# Supplementary Note: Sequence Changes in a Two-Helix Minibinder Against a DUF6036 Domain-Containing Protein

The target is a bacterial DUF6036 domain-containing protein, and the sequence shown may be one domain of it.

Target sequence: MPERWSGPHRFYNDHVALFEPLFQALNEAGVRYVVVGGVAVVLHGHARLTADIDLACDLAPAQARLLIETLVNLGFAPRASVEPLDFADPNIRQSWIDDKGMEVFSMVDRADPMRAVDIFAASPIEFEQLLARADEILLEATAVRVASIPDLIQLKRLAGRPQDLADIEQLERILRRREGADG

Starting binder sequence, the first incumbent: QRLSPERIAELEAEEASLQERLERLVAQLYEAEDRGGDPDEIRAIREAIDELYRVFYLVVRMLKNA

Computed backbone of the complex, before any changes:
């Protein structure tokens, strides 16, 4: 297989496949995004308990609107009591960052409240750089762009929670195996 | 209702314990699959993983409702 193509991981089909319709809808709408967080760790090959989808997205005005409209059409609504499209307004979004300390905008599936999509309000790594380095992984029905292991490690160091530090250890192990096996 | 820092730490430790158990079960699953193991054994391991996810979702629910 191509080096940039890793194919579905053996564990992927257990619980990550439940999010495939979301990725398909984002792709069909033309939303520009990169998967980060726990699902990204699973997609790189580490069996990992995770419940939510974490996204870094292009938040240029047209793209932010497209993202939010796509999620609303899928039945998602903001966890906070706000209008969904307010997040797409760069002035309102900036005020939430500045005044409320928002790091992530959460959209919850009203049909299954345990499912959420968390969107970076401001990416610590510039989105175009994340996307340019992203791996493309083919799922059963669609492809998904996932942050590179070095970028995931950087994001998790900034977050610094105990689970993030554990994820870094596993990501470094995967990266060493890939570099040692690279022919 | 806000959880105490101590209760949050307890739930995060439970999450870490669940993750460790998942990694052991997945290793057992891959080993059994790789050797062409008994379908009943493989099914039992998958059922244990599903139960781990059920407990995990309860822990996540408590953390999100904090």
């Amino acid at each position: 297989m191509p080096e940039r193509w890793s194919g579905p991981h053996r564990f992927y089909n257990d619980h990550v496949a439940l999010f495939e319709p979301l990725f398909q809808a984002l792709n069909e709408a033309g939303v520009r995004y990169v998967v980060v967080g726990g699902v990204a760790v699973v997609l790189h090959g580490h069996a990992r308990l995770t419940a939510d989808i974490d996204l870094a997205c292009d938040l240029a005005p047209a793209q932010a609107r497209l993202l939010i409209e796509t999620l609303v059409n899928l039945g998602f609504a903001p966890r906070a009591s706000v209008e969904p499209l307010d997040f797409a307004d760069p002035n309102i979004r900036q005020s939430w960052i500045d005044d409320k300390g928002m790091e992530v905008f959460s959209m919850v599936d009203r049909a299954d409240p345990m499912r959420a999509v968390d969107i970076f309000a401001a990416s610590p790594i510039e989105f175009e750089q994340l996307l340019a380095r992203a791996d493309e992984i083919l799922l059963e029905a669609t492809a998904v762009r996932v942050a590179s292991i070095p970028d995931l490690i950087q994001l998790k160091r900034l977050a610094g929670r105990p689970q993030d530090l554990a994820d870094i250890e596993q990501l470094e192990r995967i990266l060493r195996r890939r570099e040692g096996a690279d022919g | 209702q806000r959880l105490s820092p101590e209760r949050i730490a307890e739930l995060e430790a439970e999450e870490a314990s669940l993750q460790e158990r998942l990694e052991r079960l997945v290793a057992q699953l891959y080993e059994a699959e790789d050797r062409g193991g008994d379908p009943d054994e493989i099914r039992a391991i998958r059922e244990a993983i599903d139960e781990l996810y059920r407990v995990f979702y309860l822990v996540v629910r408590m953390l999100k409702n904090a």

All structures here are computed, and the effect of each sequence change was not measured but inferred from how a structure prediction model scored the interface.

## Step 1: glutamate 23 to alanine, tyrosine 53 to glutamine, lysine 64 to methionine

Predicted binding was greatly reduced by this triple mutation, and the starting design remained the incumbent. Glu23, on binder helix 1, had only light contact with the target's His46 and Ala47. On helix 2, Tyr53 lay against the target's Phe11, His15 and Leu49, while Lys64 formed a salt bridge with its Asp52. The mutant gave no reliable pose, so its contacts are unknown. Methionine has no charge to offer Asp52, which may have contributed.

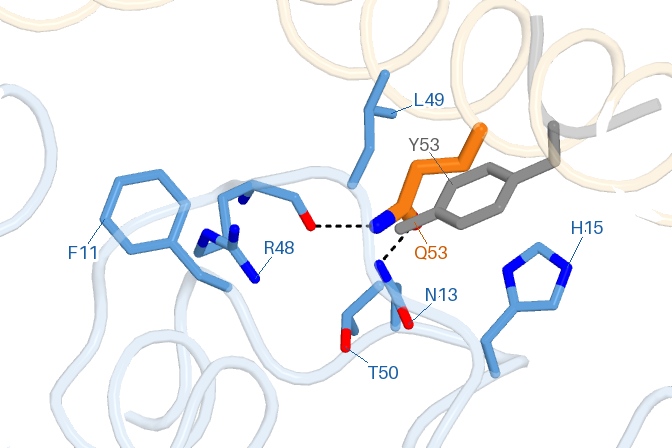
Close-up of tyrosine 53 to glutamine, with the old side chain in gray, the new one in orange and target residues Phe11, Asn13, His15, Arg48, Leu49 and Thr50 in blue. Dashes in these pictures mark polar contacts in a single prediction; only those that persist from model to model count as bonds in the text.

## Step 2: glutamine 19 to asparagine, leucine 52 to threonine, phenylalanine 56 to tyrosine

Together, these mutations improved predicted binding, and the triple mutant became the incumbent. On helix 1, Gln19 had hydrogen-bonded to the target backbone at Ala47 and Leu49; Asn19 kept only the Leu49 bond but also rested against that residue. On helix 2, Thr52 gained contact with Leu49, and Tyr56 stayed against Leu49 and Thr50 but left Ala51. Elsewhere, Val26, Leu29 and Tyr30 all reached the target's Tyr12. Closer contact around Leu49 may explain the gain, though no single mutation can be credited.

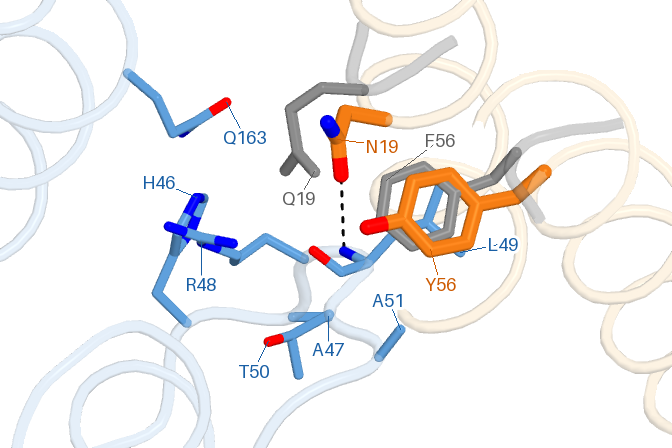
Close-up of glutamine 19 to asparagine and phenylalanine 56 to tyrosine, with target residues His46, Ala47, Arg48, Leu49, Thr50, Ala51 and Gln163.

## Step 3: isoleucine 49 to glutamine, tyrosine 53 to phenylalanine, arginine 61 to alanine

A large reduction in predicted binding followed, and the incumbent from step 2 was kept. All three positions are on helix 2. In the incumbent, Ile49 sat against the target's Tyr12, Tyr53 against His15 and Leu49, and Arg61 against Met114. No trustworthy pose emerged for the mutant. Glutamine is more polar than isoleucine and probably suits the Tyr12 contact less well, but the three effects cannot be separated.

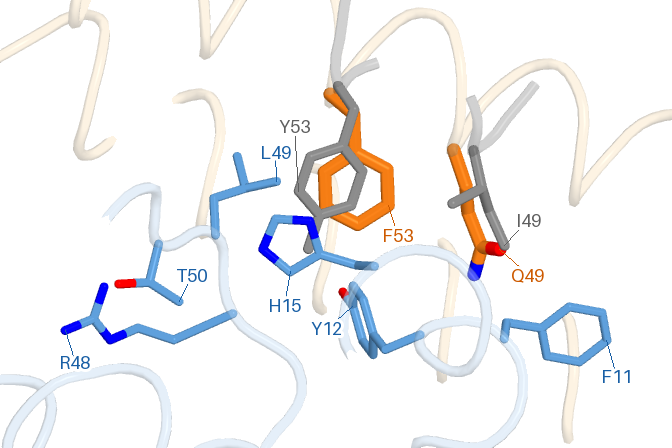
Close-up of tyrosine 53 to phenylalanine and isoleucine 49 to glutamine, with target residues Phe11, Tyr12, His15, Arg48, Leu49 and Thr50.

## Step 4: aspartate 34 to threonine, aspartate 50 to tryptophan, tyrosine 53 to phenylalanine

With this combination predicted binding was again greatly reduced, and the incumbent stood. Asp34, near the end of helix 1, had paired with the target's Arg10. Asp50, on helix 2, lay at the edge of His15, and Tyr53 touched His15 and Leu49. The model could not place the mutant with confidence. Threonine carries no charge, so the likely loss of the Arg10 salt bridge is one possible cause; the bulk of tryptophan is another unknown.

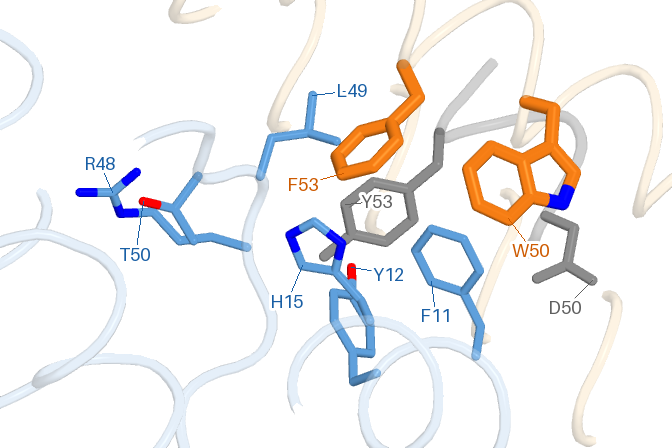
Close-up of tyrosine 53 to phenylalanine and aspartate 50 to tryptophan, with target residues Phe11, Tyr12, His15, Arg48, Leu49 and Thr50.

## Step 5: leucine 22 to threonine, glutamate 23 to arginine, glutamate 33 to arginine

Predicted binding was much reduced, so nothing was carried forward. These positions all lie on helix 1. Leu22 had covered the target's Ala47, Arg48 and Leu49, Glu23 had rested on His46, and Glu33 had formed a salt bridge with Arg10. The mutant's pose was too uncertain to read. Arginine at position 33 would set like charges against each other at Arg10, a plausible contributor to the loss.

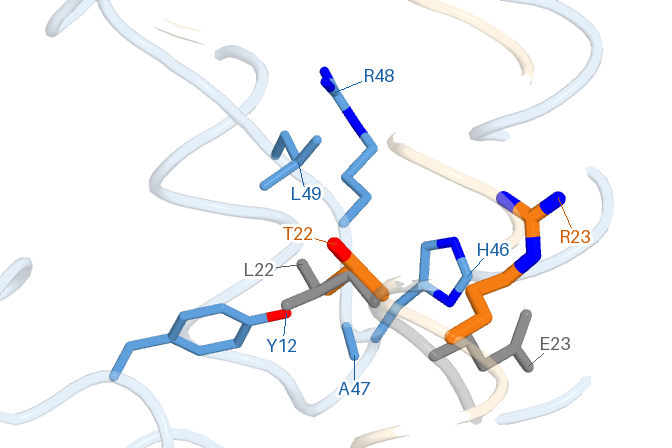
Close-up of leucine 22 to threonine and glutamate 23 to arginine, with target residues Tyr12, His46, Ala47, Arg48 and Leu49.

## Step 6: leucine 22 to proline, valine 26 to leucine, aspartate 34 to glutamate

These helix 1 mutations reduced predicted binding, and the incumbent was retained. Pro22 still touched the target's Arg48 and Leu49 but lost Ala47; Leu26 likewise kept Tyr12 and lost Ala47. Glu34, although still acidic, no longer reached Arg10. Nearby, Leu29 and Tyr30 lost contacts with Tyr12, and Tyr30 also left Arg10, while Ile49 gained Phe11. Proline fits poorly within a helix, which may have disturbed this whole face.

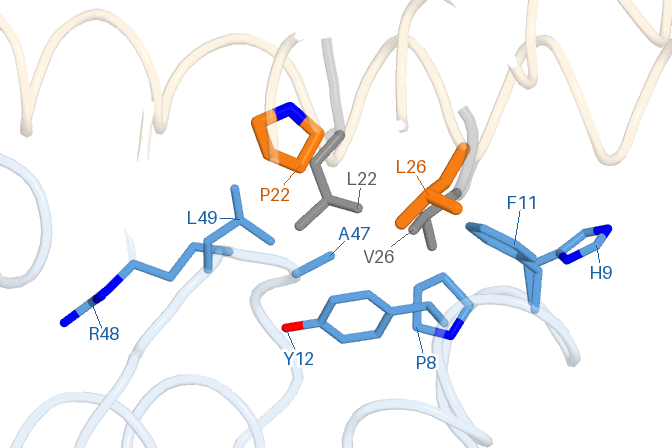
Close-up of leucine 22 to proline and valine 26 to leucine, with target residues Pro8, His9, Phe11, Tyr12, Ala47, Arg48 and Leu49.

## Step 7: leucine 18 to proline, tyrosine 30 to serine, glutamate 33 to valine

The effect was a large reduction in predicted binding, leaving the incumbent in place. Along helix 1, Leu18 had made slight contact with the target's Leu49. Tyr30 had lain on Arg10 and hydrogen-bonded to the backbone of Phe11 and Tyr12, and Glu33 had paired with Arg10. No dependable pose was obtained. Serine is far smaller than tyrosine and could hardly cover Arg10 as well, a likely but unisolated cost.

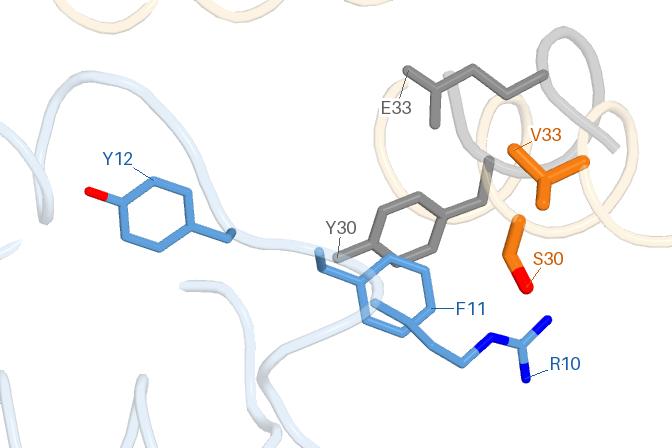
Close-up of tyrosine 30 to serine and glutamate 33 to valine, with target residues Arg10, Phe11 and Tyr12.

## Step 8: valine 26 to lysine, tyrosine 30 to phenylalanine, arginine 46 to glutamine

Predicted binding was greatly reduced here too, and the incumbent was unchanged. On helix 1, Val26 had nestled against the target's Tyr12 and Ala47, and Tyr30 had bonded to the backbone of Phe11 and Tyr12 while covering Arg10. Arg46, on helix 2, had formed a salt bridge with Asp14. The resulting placement was not credible enough to compare. Phenylalanine lacks the hydroxyl needed for Tyr30's hydrogen bonds, which may account for part of the loss.

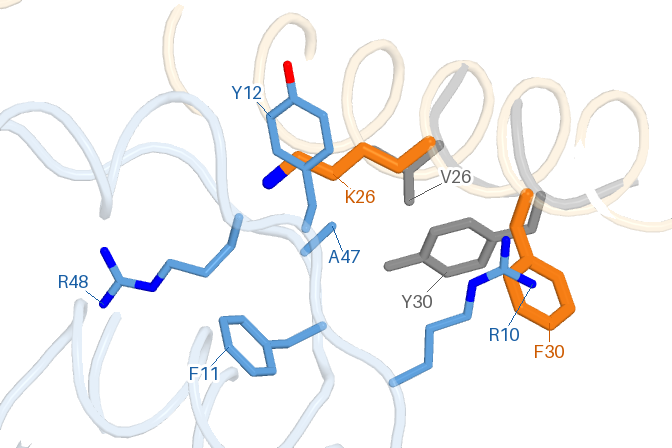
Close-up of valine 26 to lysine and tyrosine 30 to phenylalanine, laid onto the earlier design's pose, with target residues Arg10, Phe11, Tyr12, Ala47 and Arg48.

## Step 9: leucine 29 to methionine, glutamate 33 to methionine, aspartate 34 to asparagine

This helix 1 set reduced predicted binding and was not adopted. Met29 lost the target's Tyr12. Met33 exchanged its predecessor's salt bridge with Arg10 for contact with Phe11, and Asn34 lost its own link to Arg10. Tyr30 also let go of Arg10 and the Tyr12 backbone, although Tyr57 gained Met114. Removing two negative charges beside Arg10 probably mattered most.

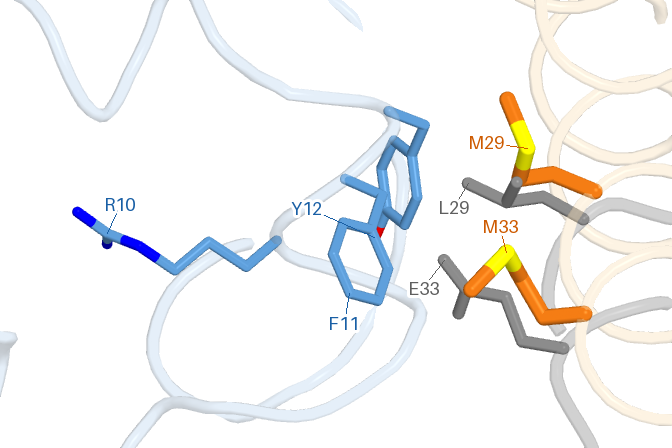
Close-up of glutamate 33 to methionine and leucine 29 to methionine, with target residues Arg10, Phe11 and Tyr12.

## Step 10: alanine 16 to valine, serine 17 to alanine, glutamate 41 to arginine

Predicted binding was improved, and this variant replaced the incumbent. Ala16, on helix 1, had not touched the target, whereas Val16 met Pro162 and Gln163. Glu12, Glu15 and Asn19 also gained contacts in that region. Positions 17 and 41 touched nothing on the target before or after. Leu29's contact with Tyr12 and Arg46's salt bridge with Asp14 disappeared. Valine's larger nonpolar surface may have helped, but its share was not isolated.

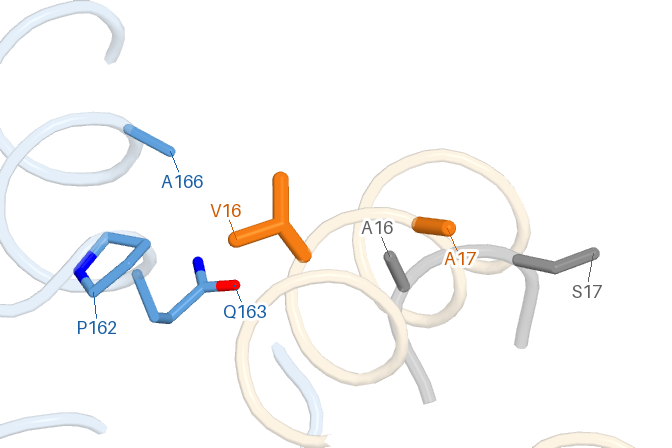
Close-up of alanine 16 to valine and serine 17 to alanine, with target residues Pro162, Gln163 and Ala166.

## Step 11: glutamate 20 to arginine, aspartate 50 to glutamate

A further improvement in predicted binding made this pair the new incumbent. On helix 2, Asp50 had made no lasting contact, while Glu50 hydrogen-bonded to the target's His15. Glu23, itself unchanged, gained a hydrogen bond to His46. Arg20, on helix 1, did not touch the target. The longer reach of glutamate is a plausible reason for the His15 bond, but the contribution of Arg20 remains unclear.

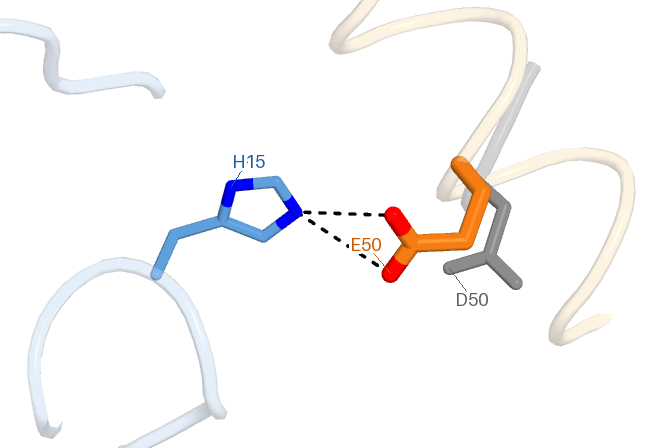
Close-up of aspartate 50 to glutamate, with target residue His15.

## Step 12: asparagine 19 to glutamine, glutamate 23 to aspartate, lysine 64 to arginine

Predicted binding was greatly reduced, and the incumbent from step 11 was kept. The binder shifted on the target. Gln19 retained contact with Leu49 but lost its hydrogen bonds to that residue's backbone and to Gln163, and Asp23 lost His46. Arg64 kept the salt bridge with Asp52 and added Pro113. Val16 left Pro162 and Gln163, while Tyr30 moved to His46 and Asp34 to Arg177. Aspartate's shorter side chain may explain the lost His46 contact, but not the whole shift.

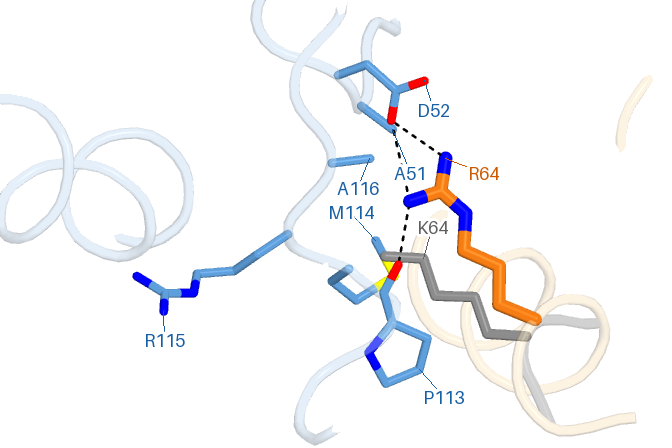
Close-up of lysine 64 to arginine, with the old binder laid onto the new pose and target residues Ala51, Asp52, Pro113, Met114, Arg115 and Ala116.

## Step 13: glutamate 33 to glutamine, glutamate 50 to isoleucine, tyrosine 53 to phenylalanine

Predicted binding was reduced by this combination, and the incumbent held. Gln33 lost the salt bridge with the target's Arg10, and Ile50 lost the hydrogen bond to His15. Phe53 still covered His15 and Leu49 but gave up tyrosine's hydrogen bond to Asn13. The shared theme is lost polar and charged pairing, which probably underlies the result.

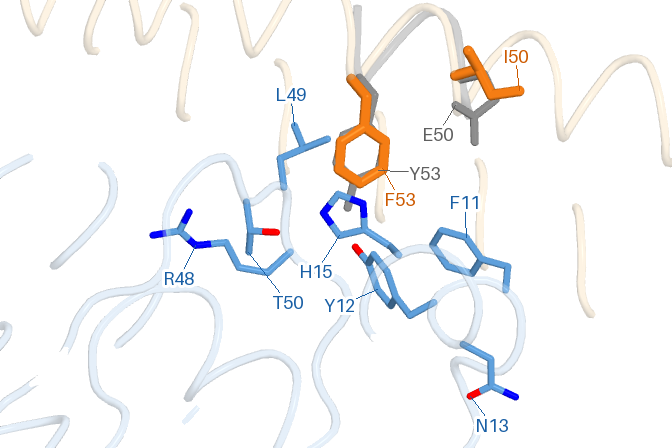
Close-up of tyrosine 53 to phenylalanine and glutamate 50 to isoleucine, with target residues Phe11, Tyr12, Asn13, His15, Arg48, Leu49 and Thr50.

## Step 14: leucine 18 to alanine, asparagine 19 to glutamine, aspartate 34 to asparagine

Again predicted binding was reduced, with no change of incumbent. Ala18 kept the same marginal contact with the target's Leu49. Gln19 hydrogen-bonded to the backbone of Ala47 and Leu49, but lost its bond to Gln163. Asn34 lost Arg10, and Leu22 lost Phe11, despite new contacts from Leu29 and Tyr30 to His9 and from Tyr56 to Arg48. The missing charge at position 34 is a likely contributor.

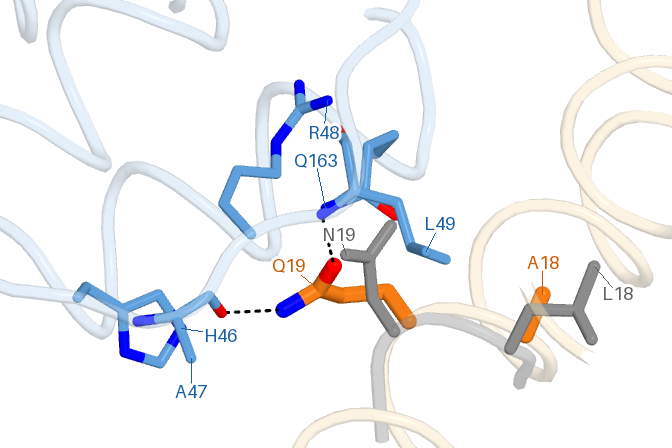
Close-up of asparagine 19 to glutamine and leucine 18 to alanine, with target residues His46, Ala47, Arg48, Leu49 and Gln163.

## Step 15: arginine 41 to glutamate, glutamate 50 to aspartate, tyrosine 56 to phenylalanine

Predicted binding was essentially unchanged, and the incumbent was kept. Position 41 remained clear of the target. Asp50 lost the hydrogen bond to His15, and Phe56 lost the one to the Leu49 backbone, yet Phe56 still covered Leu49, Thr50 and Ala51. That preserved aromatic contact may have cushioned the change.

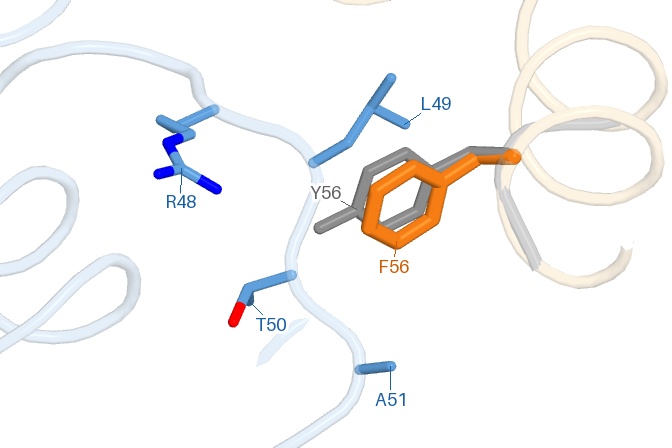
Close-up of tyrosine 56 to phenylalanine, with target residues Arg48, Leu49, Thr50 and Ala51.

## Final design

The overall best was the step 11 design, with a confidently modelled interface and predicted binding greatly improved over the start.

Final binder sequence: QRLSPERIAELEAEEVALNRRLERLVAQLYEAEDRGGDPDRIRAIREAIEETYRVYYLVVRMLKNA

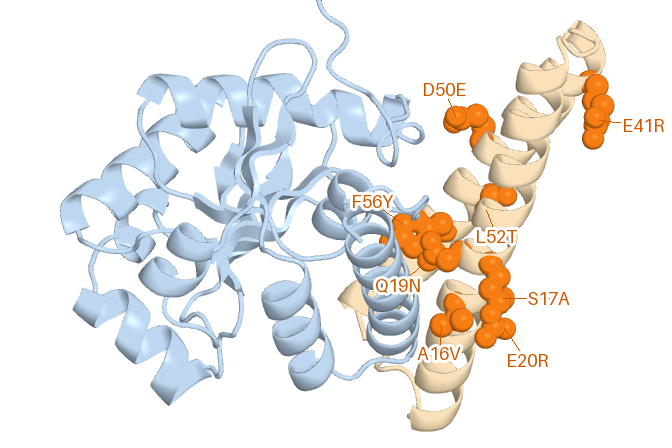
The whole final complex, with the target in pale blue, the binder in pale orange and the side chains that differ from the start as orange spheres.

## What this target wants from a binder

The predictions favor acidic side chains at binder positions 33 and 34, facing the target's Arg10. Every replacement there came with reduced predicted binding, including glutamate at 34, so position may matter as well as charge. Tyrosine is favored at 30 and 53; phenylalanine at either appeared only in reduced combinations. At 56, an aromatic ring seems to suffice.

Around the target's Ala47 to Leu49, the predictions favor leucine at 22, valine at 26 and asparagine at 19. Glutamate at 23 suits His46, and lysine at 64 suits Asp52; arginine at 64 kept that salt bridge but came in a greatly reduced combination. Valine at 16 is a promising match for Pro162 and Gln163. Glutamate at 50 can reach His15, though aspartate was tolerated in step 15.

Best avoided are proline within helix 1, positive charge near Arg10, and polar replacements for nonpolar contact residues such as Leu22 and Ile49. Because mutations were always combined, these remain predicted preferences, not isolated effects.